Q: How does this nanobody sit on its target, a Bacillota glucosamine-6-phosphate deaminase?

Target: MQLYMVEDAENLAKKAADVIQEIIKEKPSAVLGLATGSTPIATYQELIRRFQAGEIDFSQVTTFNLDEYFGLEPKHPQSYHTFMHNHLFNYINVAEENIHIPLGVHKDLGDVEGYCKTFEHFISYCGGIDLQLLGIGNNGHIGFNEPAEQLQAKTHLVRLSEKTLEANARFFSKKEEVPQYAITMGIQTILSAKKIVLLAQGVEKAEIIQKLFQTGITTDIPASFLKLHPDVIVIVDQAAGSLLNCNNKECC

Starting nanobody: QVQLQESGGGLVQAGGSLRLSCTTSGFISSKSLMSWFRQAPGEEREFVGAIMLKNDRTDYADSVKGRFTISRDNAKNTFYLQMNSLKTEDTAVYYCARLGNYRGSGLALVWGQGTQVTVSS

In silico complex, binder last:
């Protein structure tokens, strides 16, 4: 894992966008793995700015998202389909048929298992993911791969944690409307990307970023599995990196 | 909306051959993945193989590799599963499926109704 400590969230977004832009410049048909959540929003805003300035062309790009809530229609205001369109896809020239966000609505659990297996094959048939963008949870999760005794290798249905349910409750009128499950890429699915970019910003990430760089590989910190990957860039702002020891050459 | 209909199932002796057809309604984007699954009684659905329409790249489950072949006929909007050297373990309901993004619906998997294949010893 190669660490970049930048001054603030704006410079984090610019650094992430630099990496993404270079991938697309080298391969106009690049396949990008994308994330939701608050962390990538500034990166997406920077990509939009560069697209509007004529610096990036997304017309041949293919995208895959890490996850989607089970039970939400794509048009639901809280779906990751809606999130991605509101924060990126409505403002760039990526073709709609090249956007691949997991579908949350299925007839039954048997259909979900077949869907997940087919989703894995579809990534492979598109040539695999060239660059996977990730955020990290305060507990070290990536996608919906939460700390556990065991982690799943491939795309799967996962029950959401109580902490996630509580965090999501504010976005729904009724408690029973809060999604209880999600479809998420597994650890092997994420590790199969050619390059991984992990973003962390803000002081609330400082402890997990410190733990990530101090620990071995453990299921208690799902992001620690990124240490198996030969090409991982970790980009943190000064707040998220505030507990790192920069006397160590690994920091600098 | 895309609809899929399988046909060509039936009874066949072990060592024999059978060709399944999957007829599609409407246009299917070249960015779709067409796949075959099977389900034996009391078992989960098992991936059999797939073809990527963009480049005709195929892939198969290890259990059928070398015996089964997927092909297509664009003029008939039809996908085929050619099954050779059939074994009793190949007895199942076979399903055709399409994965692709369809305007505003996200990345959706559409299933056919299934066709029964029975391999007798």
């Amino acid at each position: 894992m190669q660490l970049y400590m930048v001054e603030d969230a704006e410079n984090l977004a610019k650094k992430a966008a630099d990496v993404i832009q270079e991938i697309i410049k080298e391969k106009p048909s690049a396949v990008l793995g994308l994330a939701t959540g608050s962390t990538p929003i500034a990166t997406y805003q920077e990509l939009i700015r560069r697209f509007q300035a004529g610096e990036i062309d997304f017309s041949q790009v293919t995208t895959f998202n890490l996850d989607e809530y089970f039970g939400l229609e794509p048009k639901h205001p809280q779906s990751y389909h809606t999130f991605m369109h509101n924060h990126l896809f409505n403002y760039i020239n990526v073709a709609e048929e090249n956007i691949h966000i997991p579908l949350g609505v299925h007839k039954d659990l048997g259909d979900v298992e077949g869907y997940c297996k087919t989703f894995e094959h579809f990534i492979s048939y598109c040539g695999g993911i060239d660059l996977q963008l990730l955020g990290i949870g305060n507990n070290g999760h990536i996608g919906f791969n939460e700390p556990a005794e065991q982690l799943q290798a491939k795309t799967h249905l996962v029950r959401l944690s109580e902490k996630t349910l509580e965090a999501n409750a504010r976005f729904f009128s009724k408690k029973e409307e809060v999604p209880q499950y999600a479809i998420t890429m597994g650890i092997q699915t994420i590790l199969s990307a050619k390059k991984i970019v992990l973003l962390a910003q803000g002081v609330e990430k400082a402890e997990i970023i410190q733990k990530l760089f101090q620990t071995g590989i453990t299921t208690d910190i799902p992001a620690s599995f990124l240490k198996l990957h030969p090409d991982v860039i970790v980009i943190v702002d000064q707040a998220a990196g505030s507990l790192l020891n920069c006397n160590n050459k690994e920091c600098c | 909306q895309v609809q899929l209909q399988e046909s060509g199932g039936g009874l066949v002796q072990a060592g024999g051959s059978l060709r399944l057809s999957c007829t599609t309604s409407g246009f299917i984007s070249s960015k779709s993945l067409m796949s075959w699954f099977r389900q034996a009684p009391g078992e989960e659905r098992e991936f059999v193989g797939a073809i990527m329409l963009k480049n005709d790249r195929t892939d198969y489950a290890d259990s059928v590799k070398g015996r089964f072949t997927i092909s297509r006929d664009n003029a008939k909007n039809t996908f085929y599963l050619q099954m050779n050297s059939l074994k009793t373990e190949d007895t199942a309901v076979y399903y055709c499926a399409r994965l692709g993004n369809y305007r505003g619906s996200g990345l959706a998997l559409v299933w056919g109704q299934g066709t029964q294949v029975t391999v007798s010893s």

A: Every structure and outcome here is a computer prediction, not a measurement. Numbering runs sequentially along each chain, without an antibody scheme.

The binder's Leu33 (CDR1) and Leu99, Leu107 and Leu109 (CDR3) cover a target helix bearing Tyr115, Thr118, Phe119, His121, Phe122 and Tyr125. CDR2 gathers around that Tyr125, while binder Lys31 and Asn101 hydrogen-bond to the target's neighbouring Glu96 to Ile99 stretch.

Q: What's the binding outcome of A50W?

A: A predicted reduction. In CDR2, Ala50 lies against target Tyr125 and hydrogen-bonds to it through the backbone. Tryptophan engages target His121 instead, and binder Leu33 also loses Tyr125, suggesting that the big ring disturbs a close fit.

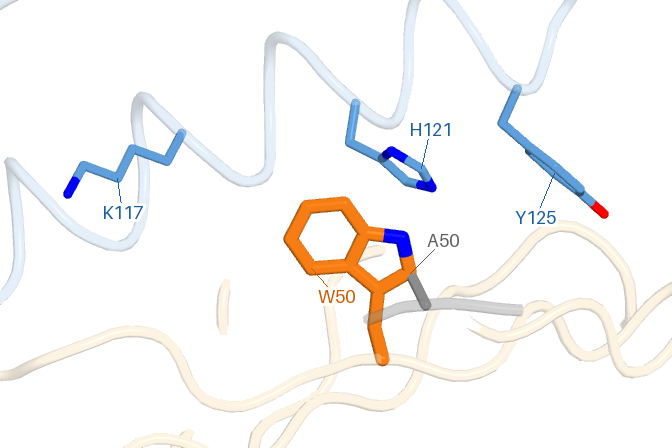
A50W near target Lys117, His121 and Tyr125, with the old side chain gray, the new orange and target residues blue. Dashes in these pictures mark polar contacts in a single prediction; the discussion ignores those that don't recur across predictions.

Q: After S35D/L109G, how well does it bind?

A: Probably far less well than the starting design, with no reliable pose. Binder Ser35 only grazes target Thr118, whereas Leu109 rests on Tyr115 and Thr118. Removing that side chain or putting a charge near the helix could each be responsible.

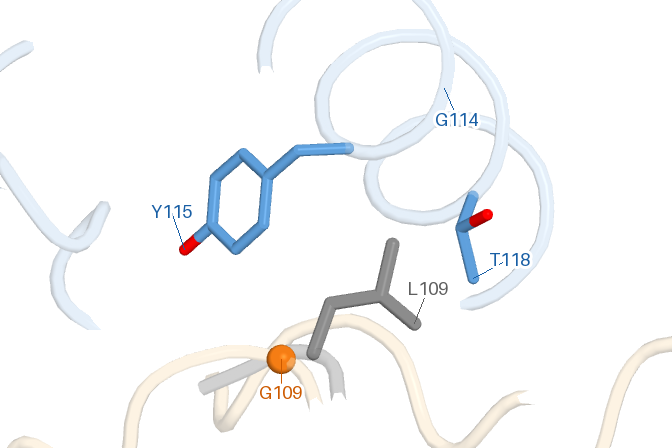
L109G laid onto the earlier pose, beside target Gly114, Tyr115 and Thr118.

Q: What's the effect of K31M?

A: Positive, and strongly so in the prediction, making this variant the current lead. In CDR1, methionine keeps lysine's contact with target Glu97 but gives up the hydrogen bond to Asn98. Binder Asn55 gains a hydrogen bond to the target's Tyr125 backbone, and binder Leu107 gains packing against target Ile101. An uncharged chain may suit the edge of the aromatic patch, though the local contacts don't explain so large a gain.

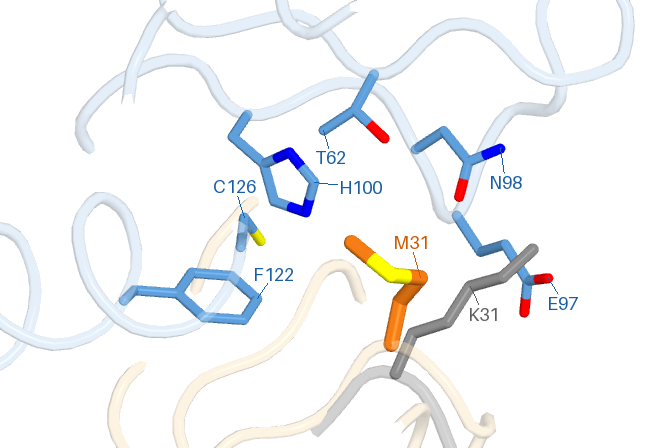
K31M among target Thr62, Glu97, Asn98, His100, Phe122 and Cys126.

Q: I'm deciding whether to order L109E. Does it bind better or worse than the current lead?

A: Much worse; predicted binding drops sharply. Leucine's packing against target Tyr115 and Thr118 disappears, glutamate finds no lasting partner, and the binder shifts. This spot appears to need a hydrophobic side chain.

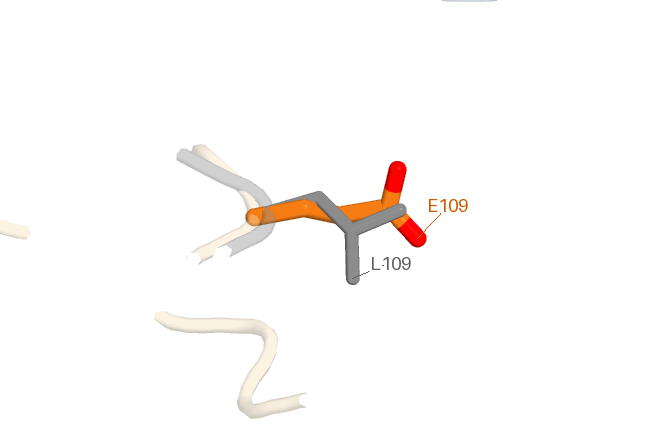
L109E, with the old binder laid onto the new pose.

Q: What comes of A108L?

A: No meaningful shift in predicted binding, so it isn't kept. This CDR3 alanine only skims target Leu103 and Tyr115, and leucine merely brushes Leu103. The extra bulk seems to find little to hold.

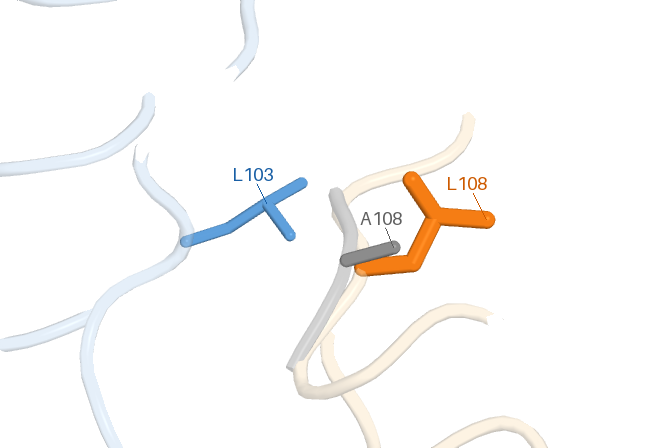
A108L beside target Leu103.

Q: How well does it bind after S32K/R103T?

A: Probably less well than before. In CDR1, Ser32 hardly reaches target Phe122, while lysine lies against it and hydrogen-bonds to the Glu97 backbone. In CDR3, threonine loses arginine's faint contact with target Glu96. The contacts that binder Asn55 and Leu107 gained with K31M also go, but neither replacement can be blamed alone.

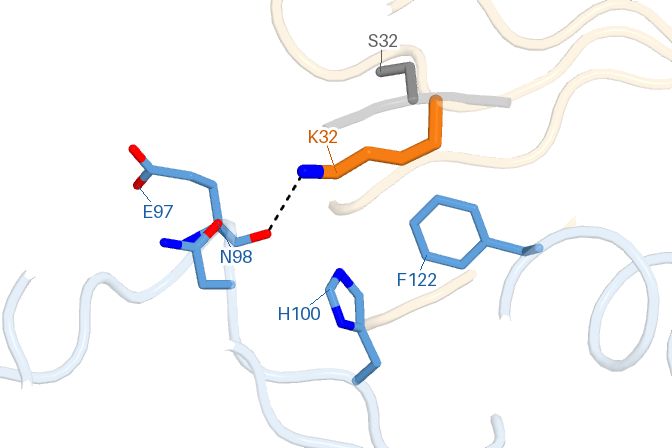
S32K with target Glu97, Asn98, His100 and Phe122.

Q: What's the effect of A50I/M52E?

A: Negative, by a large computed margin. Binder position 50 trades target Tyr125 for His121, and Glu52 keeps methionine's contact with Tyr125 but not with Phe122. Binder Asn55 and Asp59 lose their hydrogen bonds to that tyrosine. Crowding, a charge beside aromatic rings, or both may unsettle CDR2.

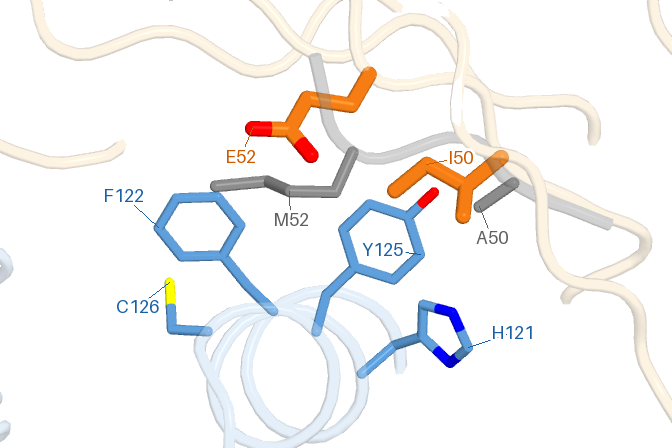
A50I/M52E with target His121, Phe122, Tyr125 and Cys126.

Q: Would L99Q bind better or worse than the current lead?

A: Far worse, by prediction. Binder Leu99 sits against target Tyr115, Thr118 and Phe122, and with glutamine no dependable pose emerges. Burying a polar amide in this largely nonpolar patch is probably costly.

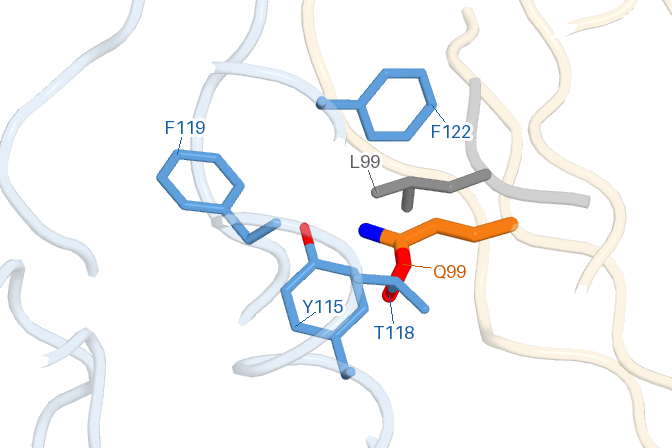
L99Q with target Tyr115, Thr118, Phe119 and Phe122.

Q: What's the binding outcome of N101S?

A: A modelled reduction. Binder Asn101 hydrogen-bonds to the backbones of target Glu96 and Ile99. Serine keeps the Ile99 bond, adds one to His100 and touches Glu97, but loses Glu96. Asparagine's longer reach to that backbone may matter more than the new contacts.

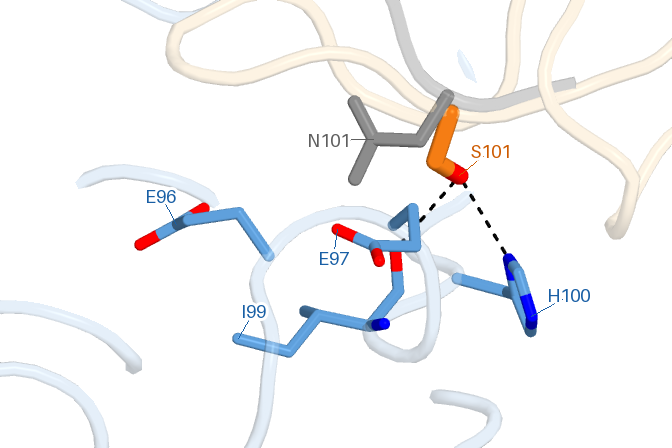
N101S with target Glu96, Glu97, Ile99 and His100.

Q: After L99F/L109I, how well does it bind?

A: Probably better than before, and this variant becomes the current lead. Binder Phe99 keeps target Tyr115, Thr118 and Phe122 and adds Phe119, while Ile109 retains leucine's partners, Tyr115 and Thr118. The gain comes even though binder Leu33 and Phe47 leave target His121. A ring plausibly fills the aromatic patch more fully, but the two replacements' contributions can't be separated.

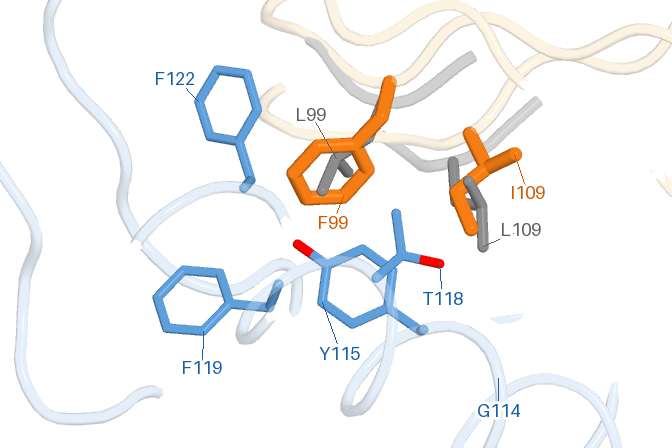
L99F/L109I with target Gly114, Tyr115, Thr118, Phe119 and Phe122.

Q: And the effect of M52L/N101S?

A: Negative, as predicted against the new lead. Binder Leu52 covers target Phe122 and Tyr125 as methionine does, while Ser101 exchanges the bond to target Glu96 for bonds to Ile99 and His100. Serine's setback on its own makes it the likelier cause, without clearing leucine.

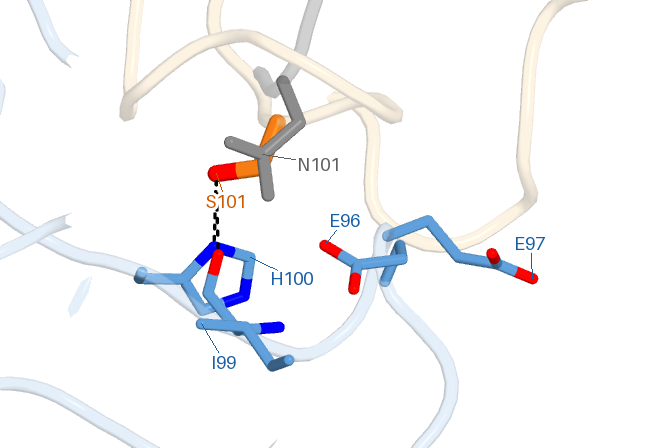
N101S beside target Glu96, Glu97, Ile99 and His100.

Q: Suppose I order A50I alone. Better or worse than the current lead?

A: Worse; expected binding falls steeply. Isoleucine again meets target His121 in place of Tyr125, the pose moves, and binder Met31 and Met52 both lose target Phe122. Together with the tryptophan result, this suggests room for only a small residue.

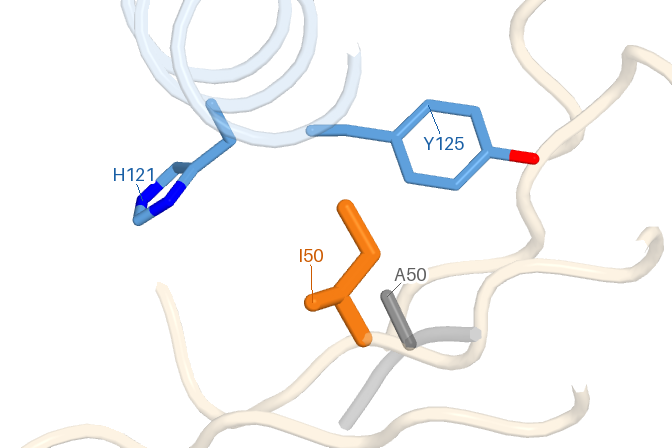
A50I with target His121 and Tyr125.

Q: What's the outcome of N101S/S105I?

A: A reduction in computed binding. Binder Ser101 again bonds to target Ile99 and His100 rather than Glu96. At CDR3 position 105, serine and isoleucine both just graze target Pro74 and Leu103, with isoleucine also brushing His81, so it seems to offer little compensation.

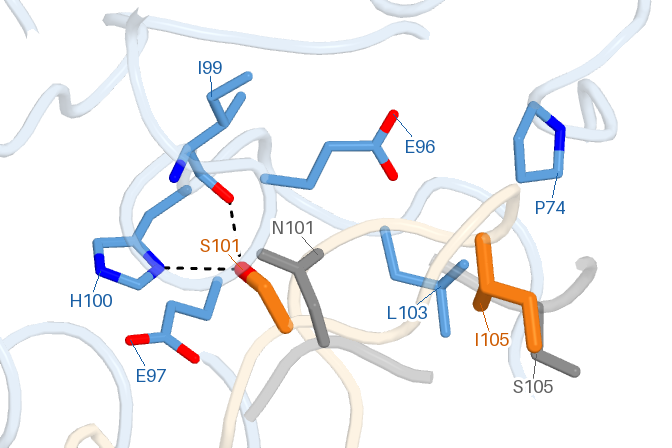
N101S/S105I with target Pro74, Glu96, Glu97, Ile99, His100 and Leu103.

Q: How well does it bind with F99Q/S105L?

A: Probably far less well, and it can't be placed with confidence. Binder Phe99 contacts target Tyr115, Thr118, Phe119 and Phe122, whereas binder Ser105 is peripheral. The result echoes L99Q, pointing to the polar glutamine, although Leu105 may contribute.

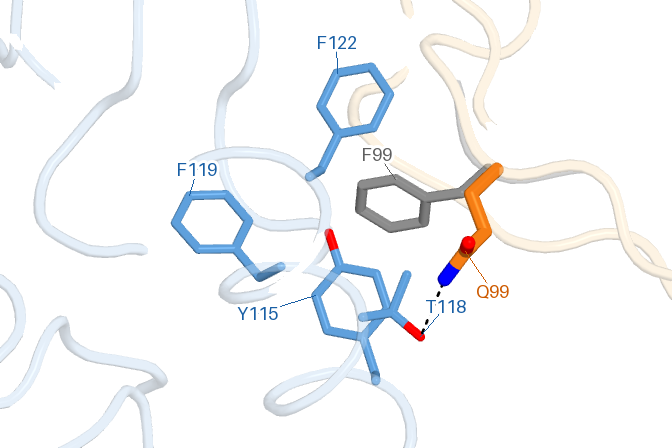
F99Q with target Tyr115, Thr118, Phe119 and Phe122.

Q: What's the effect of F99M/N101S?

A: Negative, according to the prediction. Binder Met99 reaches the same helix residues as phenylalanine, and Ser101 once more lacks the bond to target Glu96. Serine could account for the drop, so methionine's own effect stays uncertain.

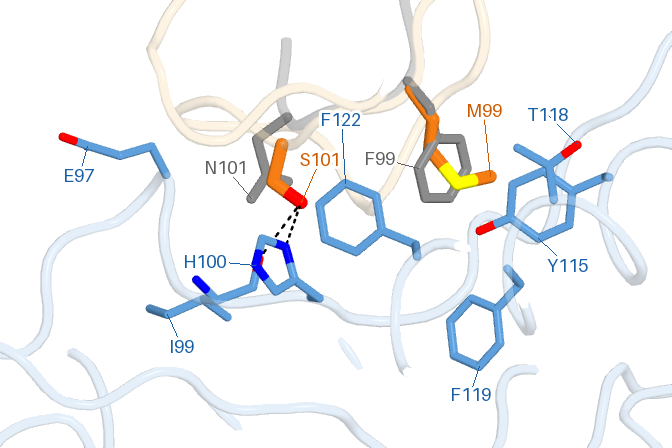
F99M/N101S with target Glu97, Ile99, His100, Tyr115, Thr118, Phe119 and Phe122.

Q: Which design comes out best overall?

A: The K31M/L99F/L109I variant, which has a confidently modelled interface and is predicted to bind far better than the start.

Final sequence: QVQLQESGGGLVQAGGSLRLSCTTSGFISSMSLMSWFRQAPGEEREFVGAIMLKNDRTDYADSVKGRFTISRDNAKNTFYLQMNSLKTEDTAVYYCARFGNYRGSGLAIVWGQGTQVTVSS

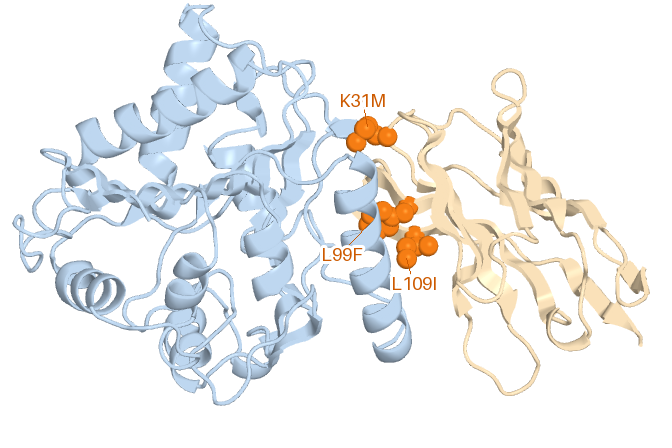
The final complex, with the target pale blue, the binder pale orange and the K31M/L99F/L109I side chains as orange spheres.

Q: So what does this target want from a binder?

A: The predictions favor hydrophobic cover for the target helix from Tyr115 to Tyr125. On the binder, that means Phe99 against the aromatic patch paired with aliphatic Ile109, supported by Leu33, Met52 and Leu107. At the patch's edge, methionine in place of Lys31 is the clearest single gain.

They also favor a small alanine at binder position 50, apparently letting CDR2 close around target Tyr125, and asparagine at binder position 101 to reach the target's Glu96 backbone.

They argue against bulk at binder position 50, polar glutamine at 99, charged glutamate at 109 and serine at 101. Larger hydrophobic residues at the peripheral positions 105 and 108 show no sign of helping, and extra hydrogen bonds alone don't guarantee better predicted binding.